Designing a minibinder against a Methylococcus DUF4189 protein

Our target is a DUF4189 domain-containing protein from Methylococcus, or possibly one domain of it. The site spans several strands, a helix carrying R149 and K153, and nearby loops, mixing positive charges with aromatic side chains. Every structure and outcome here is a computer's prediction of the interface, and none is a laboratory measurement.

The target sequence: MITFENRIFRAFIFSTTSMFCVAAHANGCPPGYYPTGGDQVGWHACAPMDGGINNEAENNEPEEPQTAQEVWEDRWGALATANGAMGQATSKRTKEEAEREAMADCKARAGSQACKLKTAYYNQCVALSWGSEGNVAARGPDLKEVEQRANEKCSASFSNCKIYYSSCSLPVRVR

The starting binder: PPEYKNGDDAEGANGYDDDDDPEVIIHRMKKKTVEYLKKNGASEETIMIVITIFEIILAIIAAQ

The predicted pose of the binder on its target:
């Protein structure tokens, strides 16, 4: 009886854990730059346009947001874990870059253990609480609250939980 | 500066959440069940049987 339900339960969980949505918030190139990159959301190749053109608005200057003439870029972080090892990335321009770096960092420490992405986050903080039997991550705007919540979530499932890692990946003012 | 993202919003669905990890879930269920049984005066034998059942489930999950 339990084995039958476990097979169905695992199949269901595997299907749902592979699904995710990425919301990239690229603000385009800073003023005086134009996009030269080949692809998609989060243009990352910007080239300078200074060269004697008289019209700033026509000079492909990105439209300023209405937020006090400040331009901010999103910054991504990620965590990956294996049995006894962790990898991290912070302050990356894209989710994919953060995930790749976190996985590479984890693999550099994990020996033969398989690394698995734990979380990705942007413009916020993360904490990883590690207990005797496993670990849990939490995310949010306030590092101390996130640490407390990571420990609370960890303690709901595991023993001897301690904050193993915490950090923030905050937006960067580019102008 | 831009508003910081809330960790409880759709970003939990932004690819990864420990609450969806079957090992995390089973460990939480074990811990809650044992706490409930102790609070309600269950025998030590009953508690040990329940722990054993959960450890078997965890071993099966780990073997897959």

The binder has 64 residues, so any higher number belongs to the target. Its long, acidic opening loop runs from the target's W72 past K118, and its first helix rests against A156, S157 and F158. Each round makes replacements in the parent sequence, the best design so far, and is compared with it.

Round one tries P to N at position 22 and R to Q at position 28, both in the first helix. P22 has no stable contact, while R28 lies against A156 and S157. The pair is predicted to be deleterious and is dropped. The variant cannot be placed reliably, so its contacts offer no explanation.

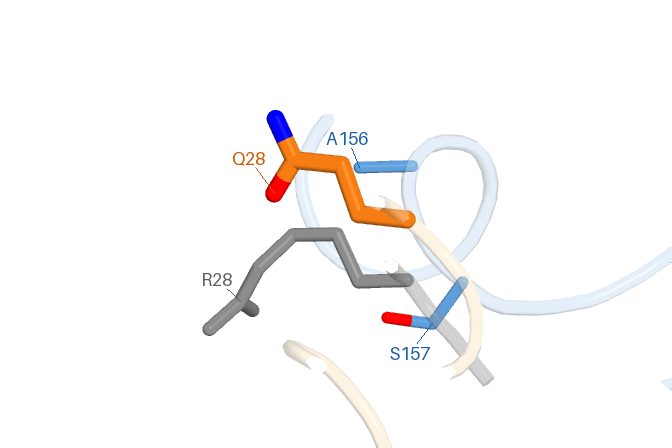
R to Q at position 28, overlaid on the parent's pose by target A156 and S157, with the old side chain gray, the new orange and the target blue. Each close-up shows one of several predicted models, with close polar atoms joined by dashes; only those that persist from model to model count as bonds in the text.

Round two makes E to K at position 11, which grazes R139, and R to T at position 28, beside A156 and S157. The modelled interface deteriorates. The binder shifts, T28 hydrogen-bonds to S157, and K11 finds no partner. A lysine may be unwelcome near an arginine, though either replacement could be responsible.

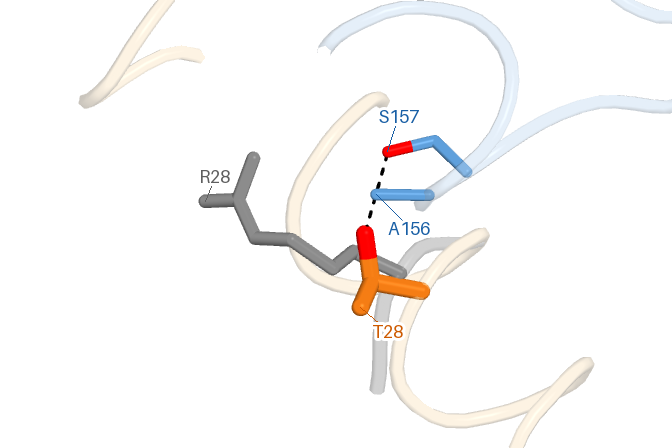
R to T at position 28, with target A156 and S157.

Round three combines K to M at position 5, G to N at position 12 and I to V at position 57. Only K5 reaches the target, brushing Y122 through Q124. The set is predicted to be neutral, so the parent stays. In a shifted pose, M5 lies against Y122 and the binder's D19 pairs with K153, without net gain.

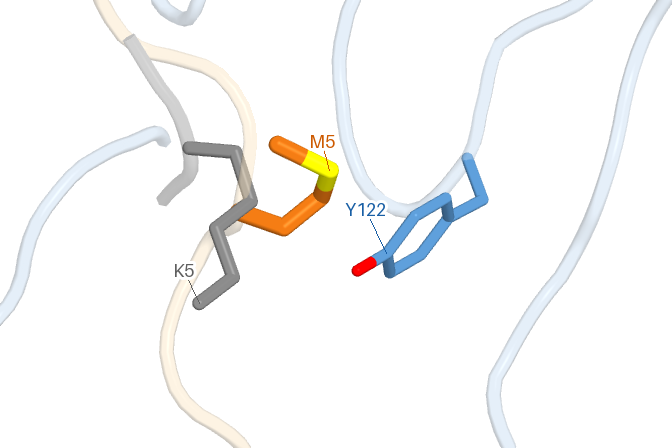
K to M at position 5, with target Y122.

Round four brings Y to Q at position 4, which rests on P141, L170 and P171, and E to D at position 11, near R139. The modelled interface improves, and this becomes the parent sequence. Q4 keeps P141 and L170, D11 has no lasting contact, and the binder's N14 gains a hydrogen bond to the A120 backbone. The loop may simply settle better in its new pose.

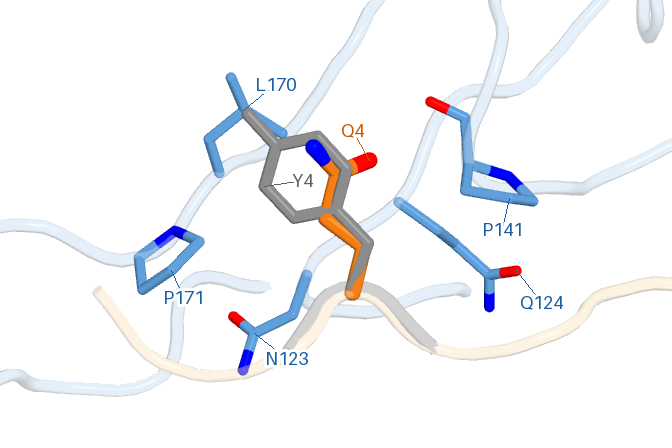
Y to Q at position 4, with target P141, L170 and P171.

Round five tests D to L at position 8, now salt-bridged to R149, and R to V at position 28, against A156 and S157. This is predicted to be severely damaging, and no trustworthy pose emerges. Leucine cannot pair with arginine, and valine is a poor helix former, but we cannot apportion the loss.

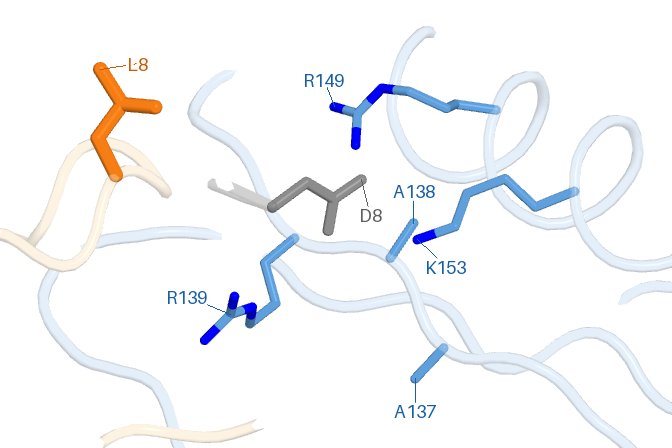
D to L at position 8, overlaid on the parent's pose near target R139, R149 and K153.

Round six makes Y to V at position 16 and D to N at position 18. Y16 hydrogen-bonds to E99 and covers L117 through A120, while D18 skims K118 and A137. The variant scores below the parent. V16 only brushes R139, N18 leans on K118, and the N14 bond to A120 disappears. The likely cost is strand contact lost with little in return.

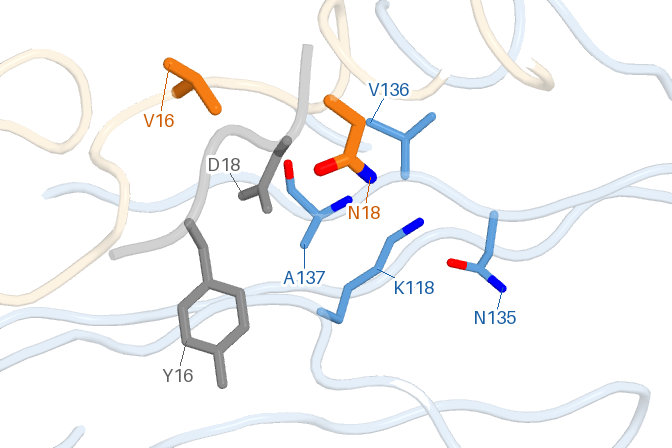
Y to V at position 16 and D to N at position 18, with target K118, V136 and A137.

Round seven tries Q to P at position 4, against P141 and L170, and G to A at position 7, whose backbone bonds to Q124. The pair is predicted to be tolerated but is not kept. P4 retains P141, and the binder's K5 gains N123, while the hydrogen bonds from positions 7 and 14 vanish. These bonds appear dispensable.

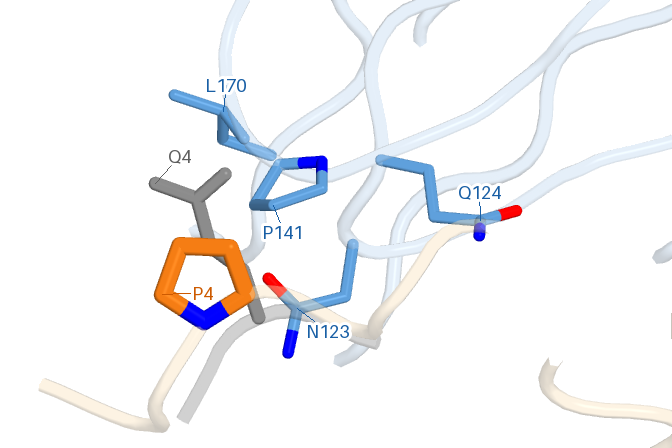
Q to P at position 4, with target Q124, P141 and L170.

Round eight has D to L at position 8, Y to H at position 16 and D to W at position 19. The old residues respectively pair with R149, cover L117 through A120, and graze K153. The set is predicted to be harmless, and the parent stands. L8 and H16 touch little, but W19 lies on K153 and A156, and the binder's D17 pairs with K153, perhaps compensating. Leucine at 8 can evidently be accommodated, which turns suspicion in round five toward valine at 28.

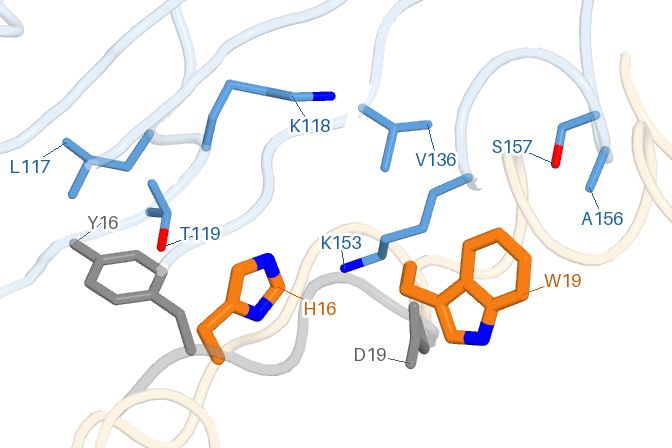
Y to H at position 16 and D to W at position 19, with target K118, T119, K153 and A156.

Round nine makes P to K at position 1, G to L at position 15 and D to H at position 19. P1 sits on W72, while G15 and D19 brush K95 and K153. The modelled interface deteriorates. The binder moves, K1 leaves W72, and its N14 and Y16 lose their hydrogen bonds. New contacts, including a salt bridge from its D21 to K118, apparently fall short.

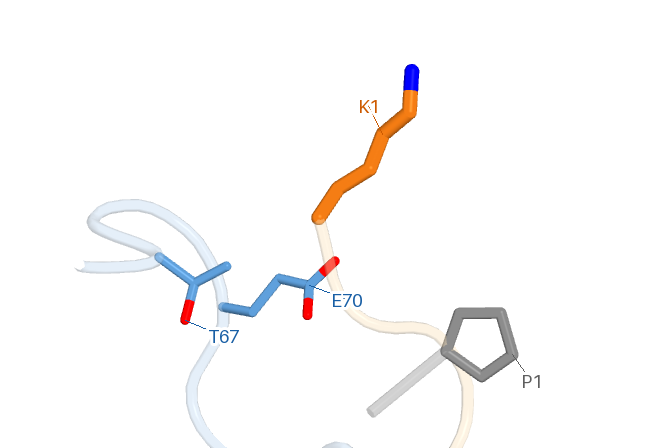
P to K at position 1, with target T67 and E70.

Round ten tries G to S at position 7, bonded to Q124, and K to R at position 31, bonded to the S155 and F158 backbones. This is predicted to be harmful. S7 loses contact, and R31 keeps the S155 bond and touches S157, but lets go of F158. Since position 7 gave up its bond harmlessly before, lysine may fit this helix end better than arginine.

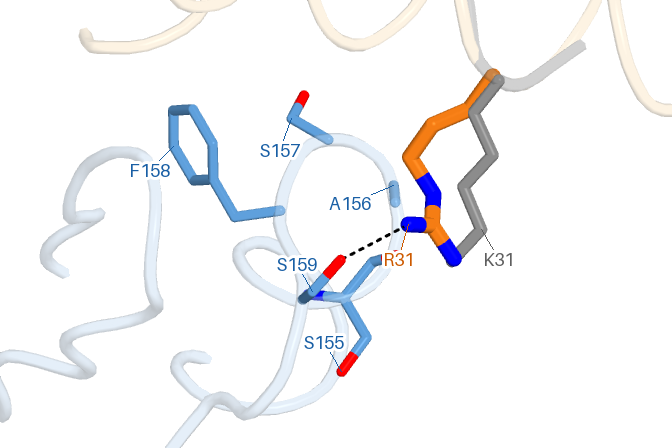
K to R at position 31, with target S155, S157 and F158.

Round eleven pairs K to R at position 5, which touches Y122 and bonds to the N123 backbone, with G to A at position 7, bonded to Q124. The variant scores level with the parent and is set aside. A7 loses the Q124 bond while the backbone of R5 acquires one, plausibly an even trade.

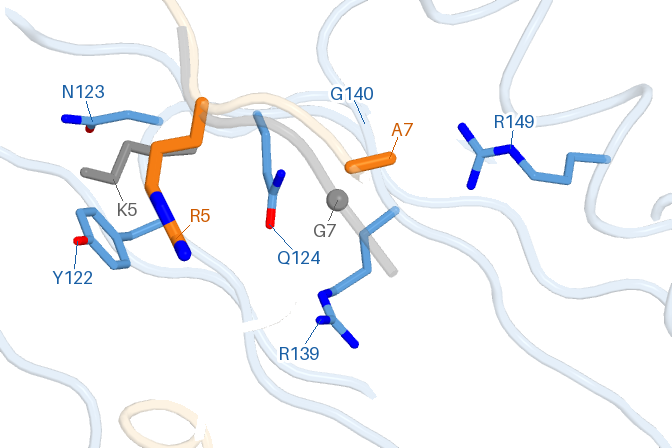
K to R at position 5 and G to A at position 7, with target Y122, N123 and Q124.

Round twelve makes A to P at position 13, Y to G at position 16 and D to E at position 20. A13 grazes W76, Y16 bonds to E99 and covers L117 through A120, and D20 is free. The set is predicted to be beneficial and becomes the parent sequence. The pose changes: P13 rests on Y122 and N123, the G16 backbone bonds to R139, and E20 skims K153. The binder's D11 now touches W76, pairs with K95 and bonds to the Y122 backbone, while its Q4 releases P141 and L170. Proline's stiffness and glycine's freedom may together permit a better loop path.

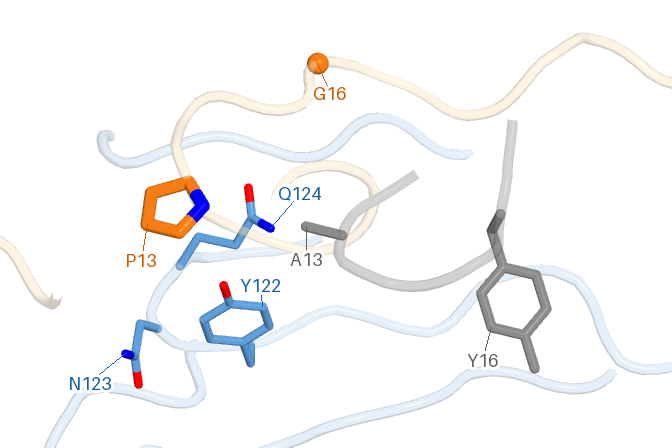
Y to G at position 16 and A to P at position 13, with target Y122, N123 and Q124.

Round thirteen tests D to N at position 9, which brushes Y122, and H to F at position 27, against E133, S157 and F158. The variant scores below the parent. Both keep their neighbours, but the binder's V24 loses its bond to S157, and its R28 trades close packing for a hydrogen bond. A larger, less polar ring may unsettle the helix.

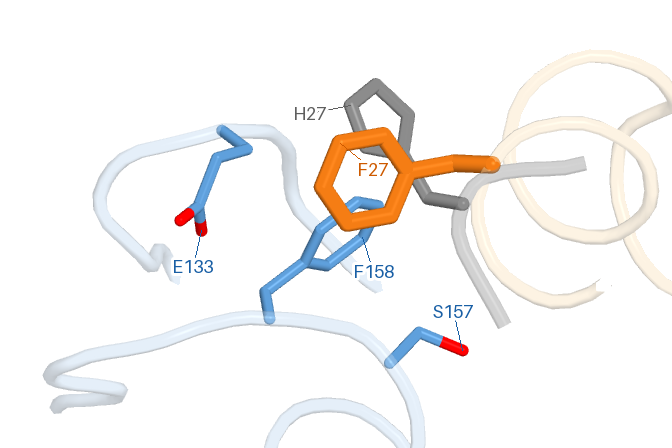
H to F at position 27, with target E133, S157 and F158.

Round fourteen makes D to V at position 11 and H to W at position 27. D11 bridges K95 and R139, touches W76 and bonds to Y122 and Q124, while H27 meets E133, S157 and F158. The modelled interface deteriorates sharply. In a shifted pose, V11 retains only packing on Y122, W27 loses S157, and the binder's D18 releases T119 and R139. Removing a charge between basic residues probably hurts, and the bulky ring may add to it.

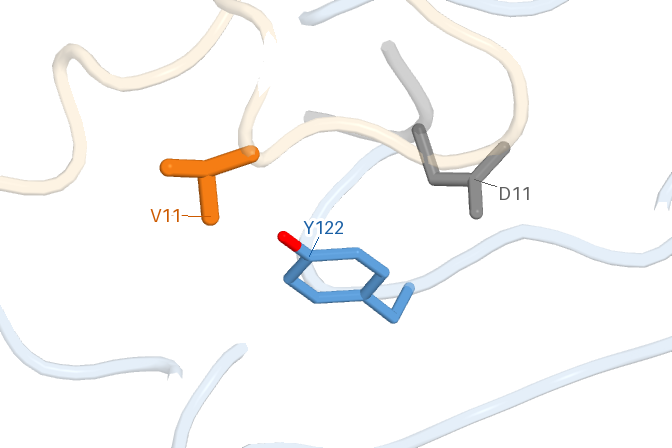
D to V at position 11, with target Y122.

Round fifteen combines P to K at position 1, A to G at position 10 and G to Q at position 15. P1 sits on W72, the A10 backbone bonds to R139, and G15 grazes that arginine. This is predicted to be deleterious. G10 keeps the bond and Q15 leans on R139, but K1 scarcely reaches W72. The contacts leave the cause unclear.

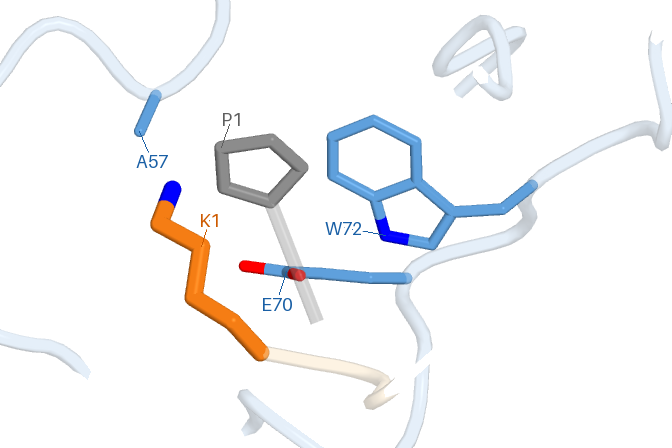
P to K at position 1, with the target's E70 and W72.

Round sixteen brings D to Y at position 9, D to I at position 17 and R to H at position 28. D9 brushes Y122, D17 pairs with R149 and K153 and bonds to the R139 backbone, and R28 lies on A156 and S157. The set is predicted to be highly damaging. The binder shifts, Y9 is free, and H28 bonds to the A156 backbone. I17 merely skims R139, and its neighbours G16 and D18 lose their hydrogen bonds, suggesting that the aspartate anchors this stretch.

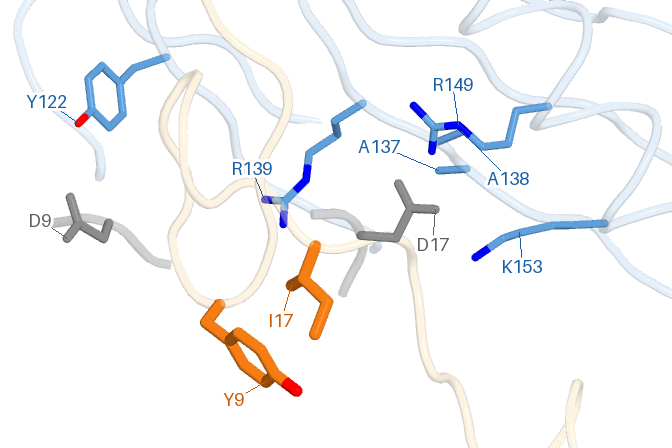
D to I at position 17 and D to Y at position 9, with target Y122, R139, R149 and K153.

Round seventeen tries Q to F at position 4, D to T at position 9 and D to T at position 17. Q4 grazes D74 and N123, D9 grazes Y122, and D17 holds R149 and K153. The variant scores far below the parent. The binder moves, F4 lies on Q124 and P141, and T9 bonds to Y122, but T17 loses the salt bridges. Charge at 17 again looks important, although position 9 changed both times too.

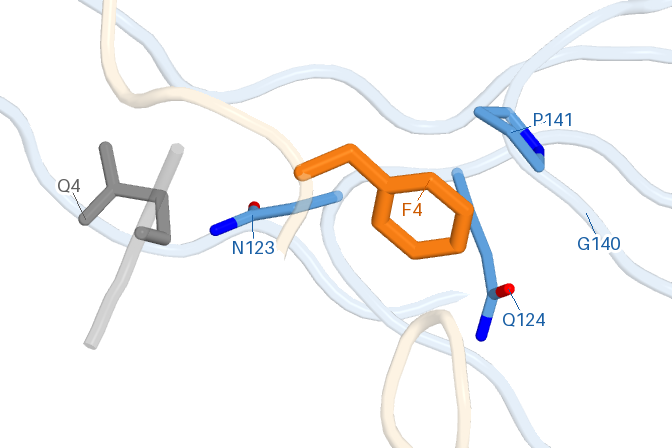
Q to F at position 4, with target Q124 and P141.

Round eighteen makes D to P at position 19, which has no regular partner, and D to E at position 21, salt-bridged to K118. The pair is predicted to be advantageous and becomes the parent sequence. The pose shifts, yet P19 stays free and E21 keeps the bridge, so the contacts do not explain the gain. Proline may steady the loop, or glutamate may reach more comfortably.

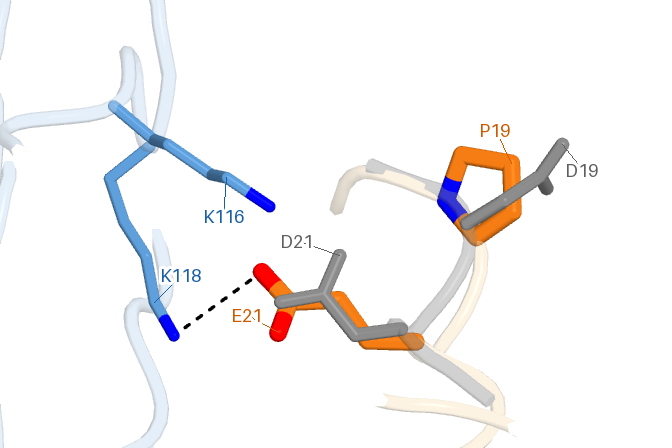
D to E at position 21 and D to P at position 19, with target K116 and K118.

Round nineteen tests P to L at position 1, on W72, and E to K at position 21, paired with K118. This is predicted to be neutral, and the parent is retained. The binder shifts, both contacts disappear, and its V24 leaves V136. Neither the W72 contact at position 1 nor this salt bridge seems essential.

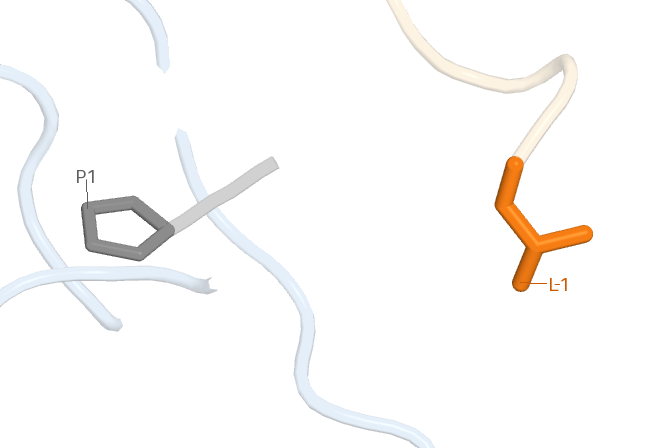
P to L at position 1, with no target residue close enough to draw.

The best design is therefore the one from round eighteen, which carries the replacements from rounds four and twelve as well. It scores far above the start, with a confidently predicted interface.

The final binder: PPEQKNGDDADGPNGGDDPEEPEVIIHRMKKKTVEYLKKNGASEETIMIVITIFEIILAIIAAQ

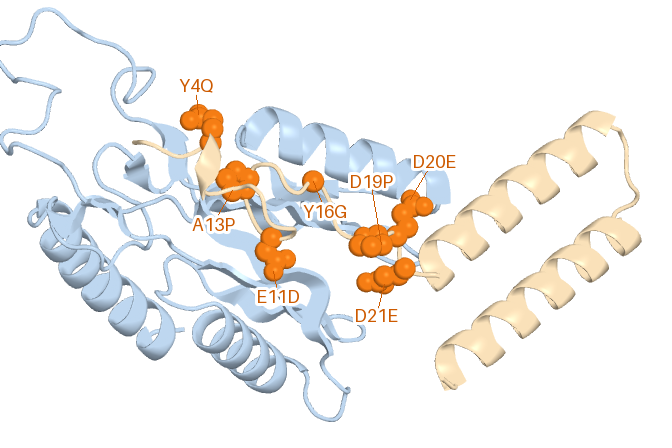
The final complex, with the target pale blue, the binder pale orange and the side chains that differ from the start as orange spheres.

So what does this target want? Replacements always came in groups, so each preference is an inference. The predictions favor an acidic loop across its basic residues: binder D11 between K95 and R139, D17 against R149 and K153, and D18 at T119 and R139. They also favor a loop that lays its backbone against the target's strands, with P13 on Y122 and N123, G16 bonded to R139, and perhaps P19 for stiffness. In the first helix, they favor compact V24 on V136 and F158, a small polar ring at H27, and the long side chains of R28 on A156 and S157 and K31 at the S155 backbone. The contacts of binder P1 with W72 and E21 with K118 look more negotiable.

The predictions argue against uncharged residues at binder positions 11 and 17, larger aromatic rings at 27, shorter side chains at 28, and possibly lysine at 1 or arginine at 31. Above all, they favor keeping the acidic anchors, whose loss a few new contacts elsewhere did not repay.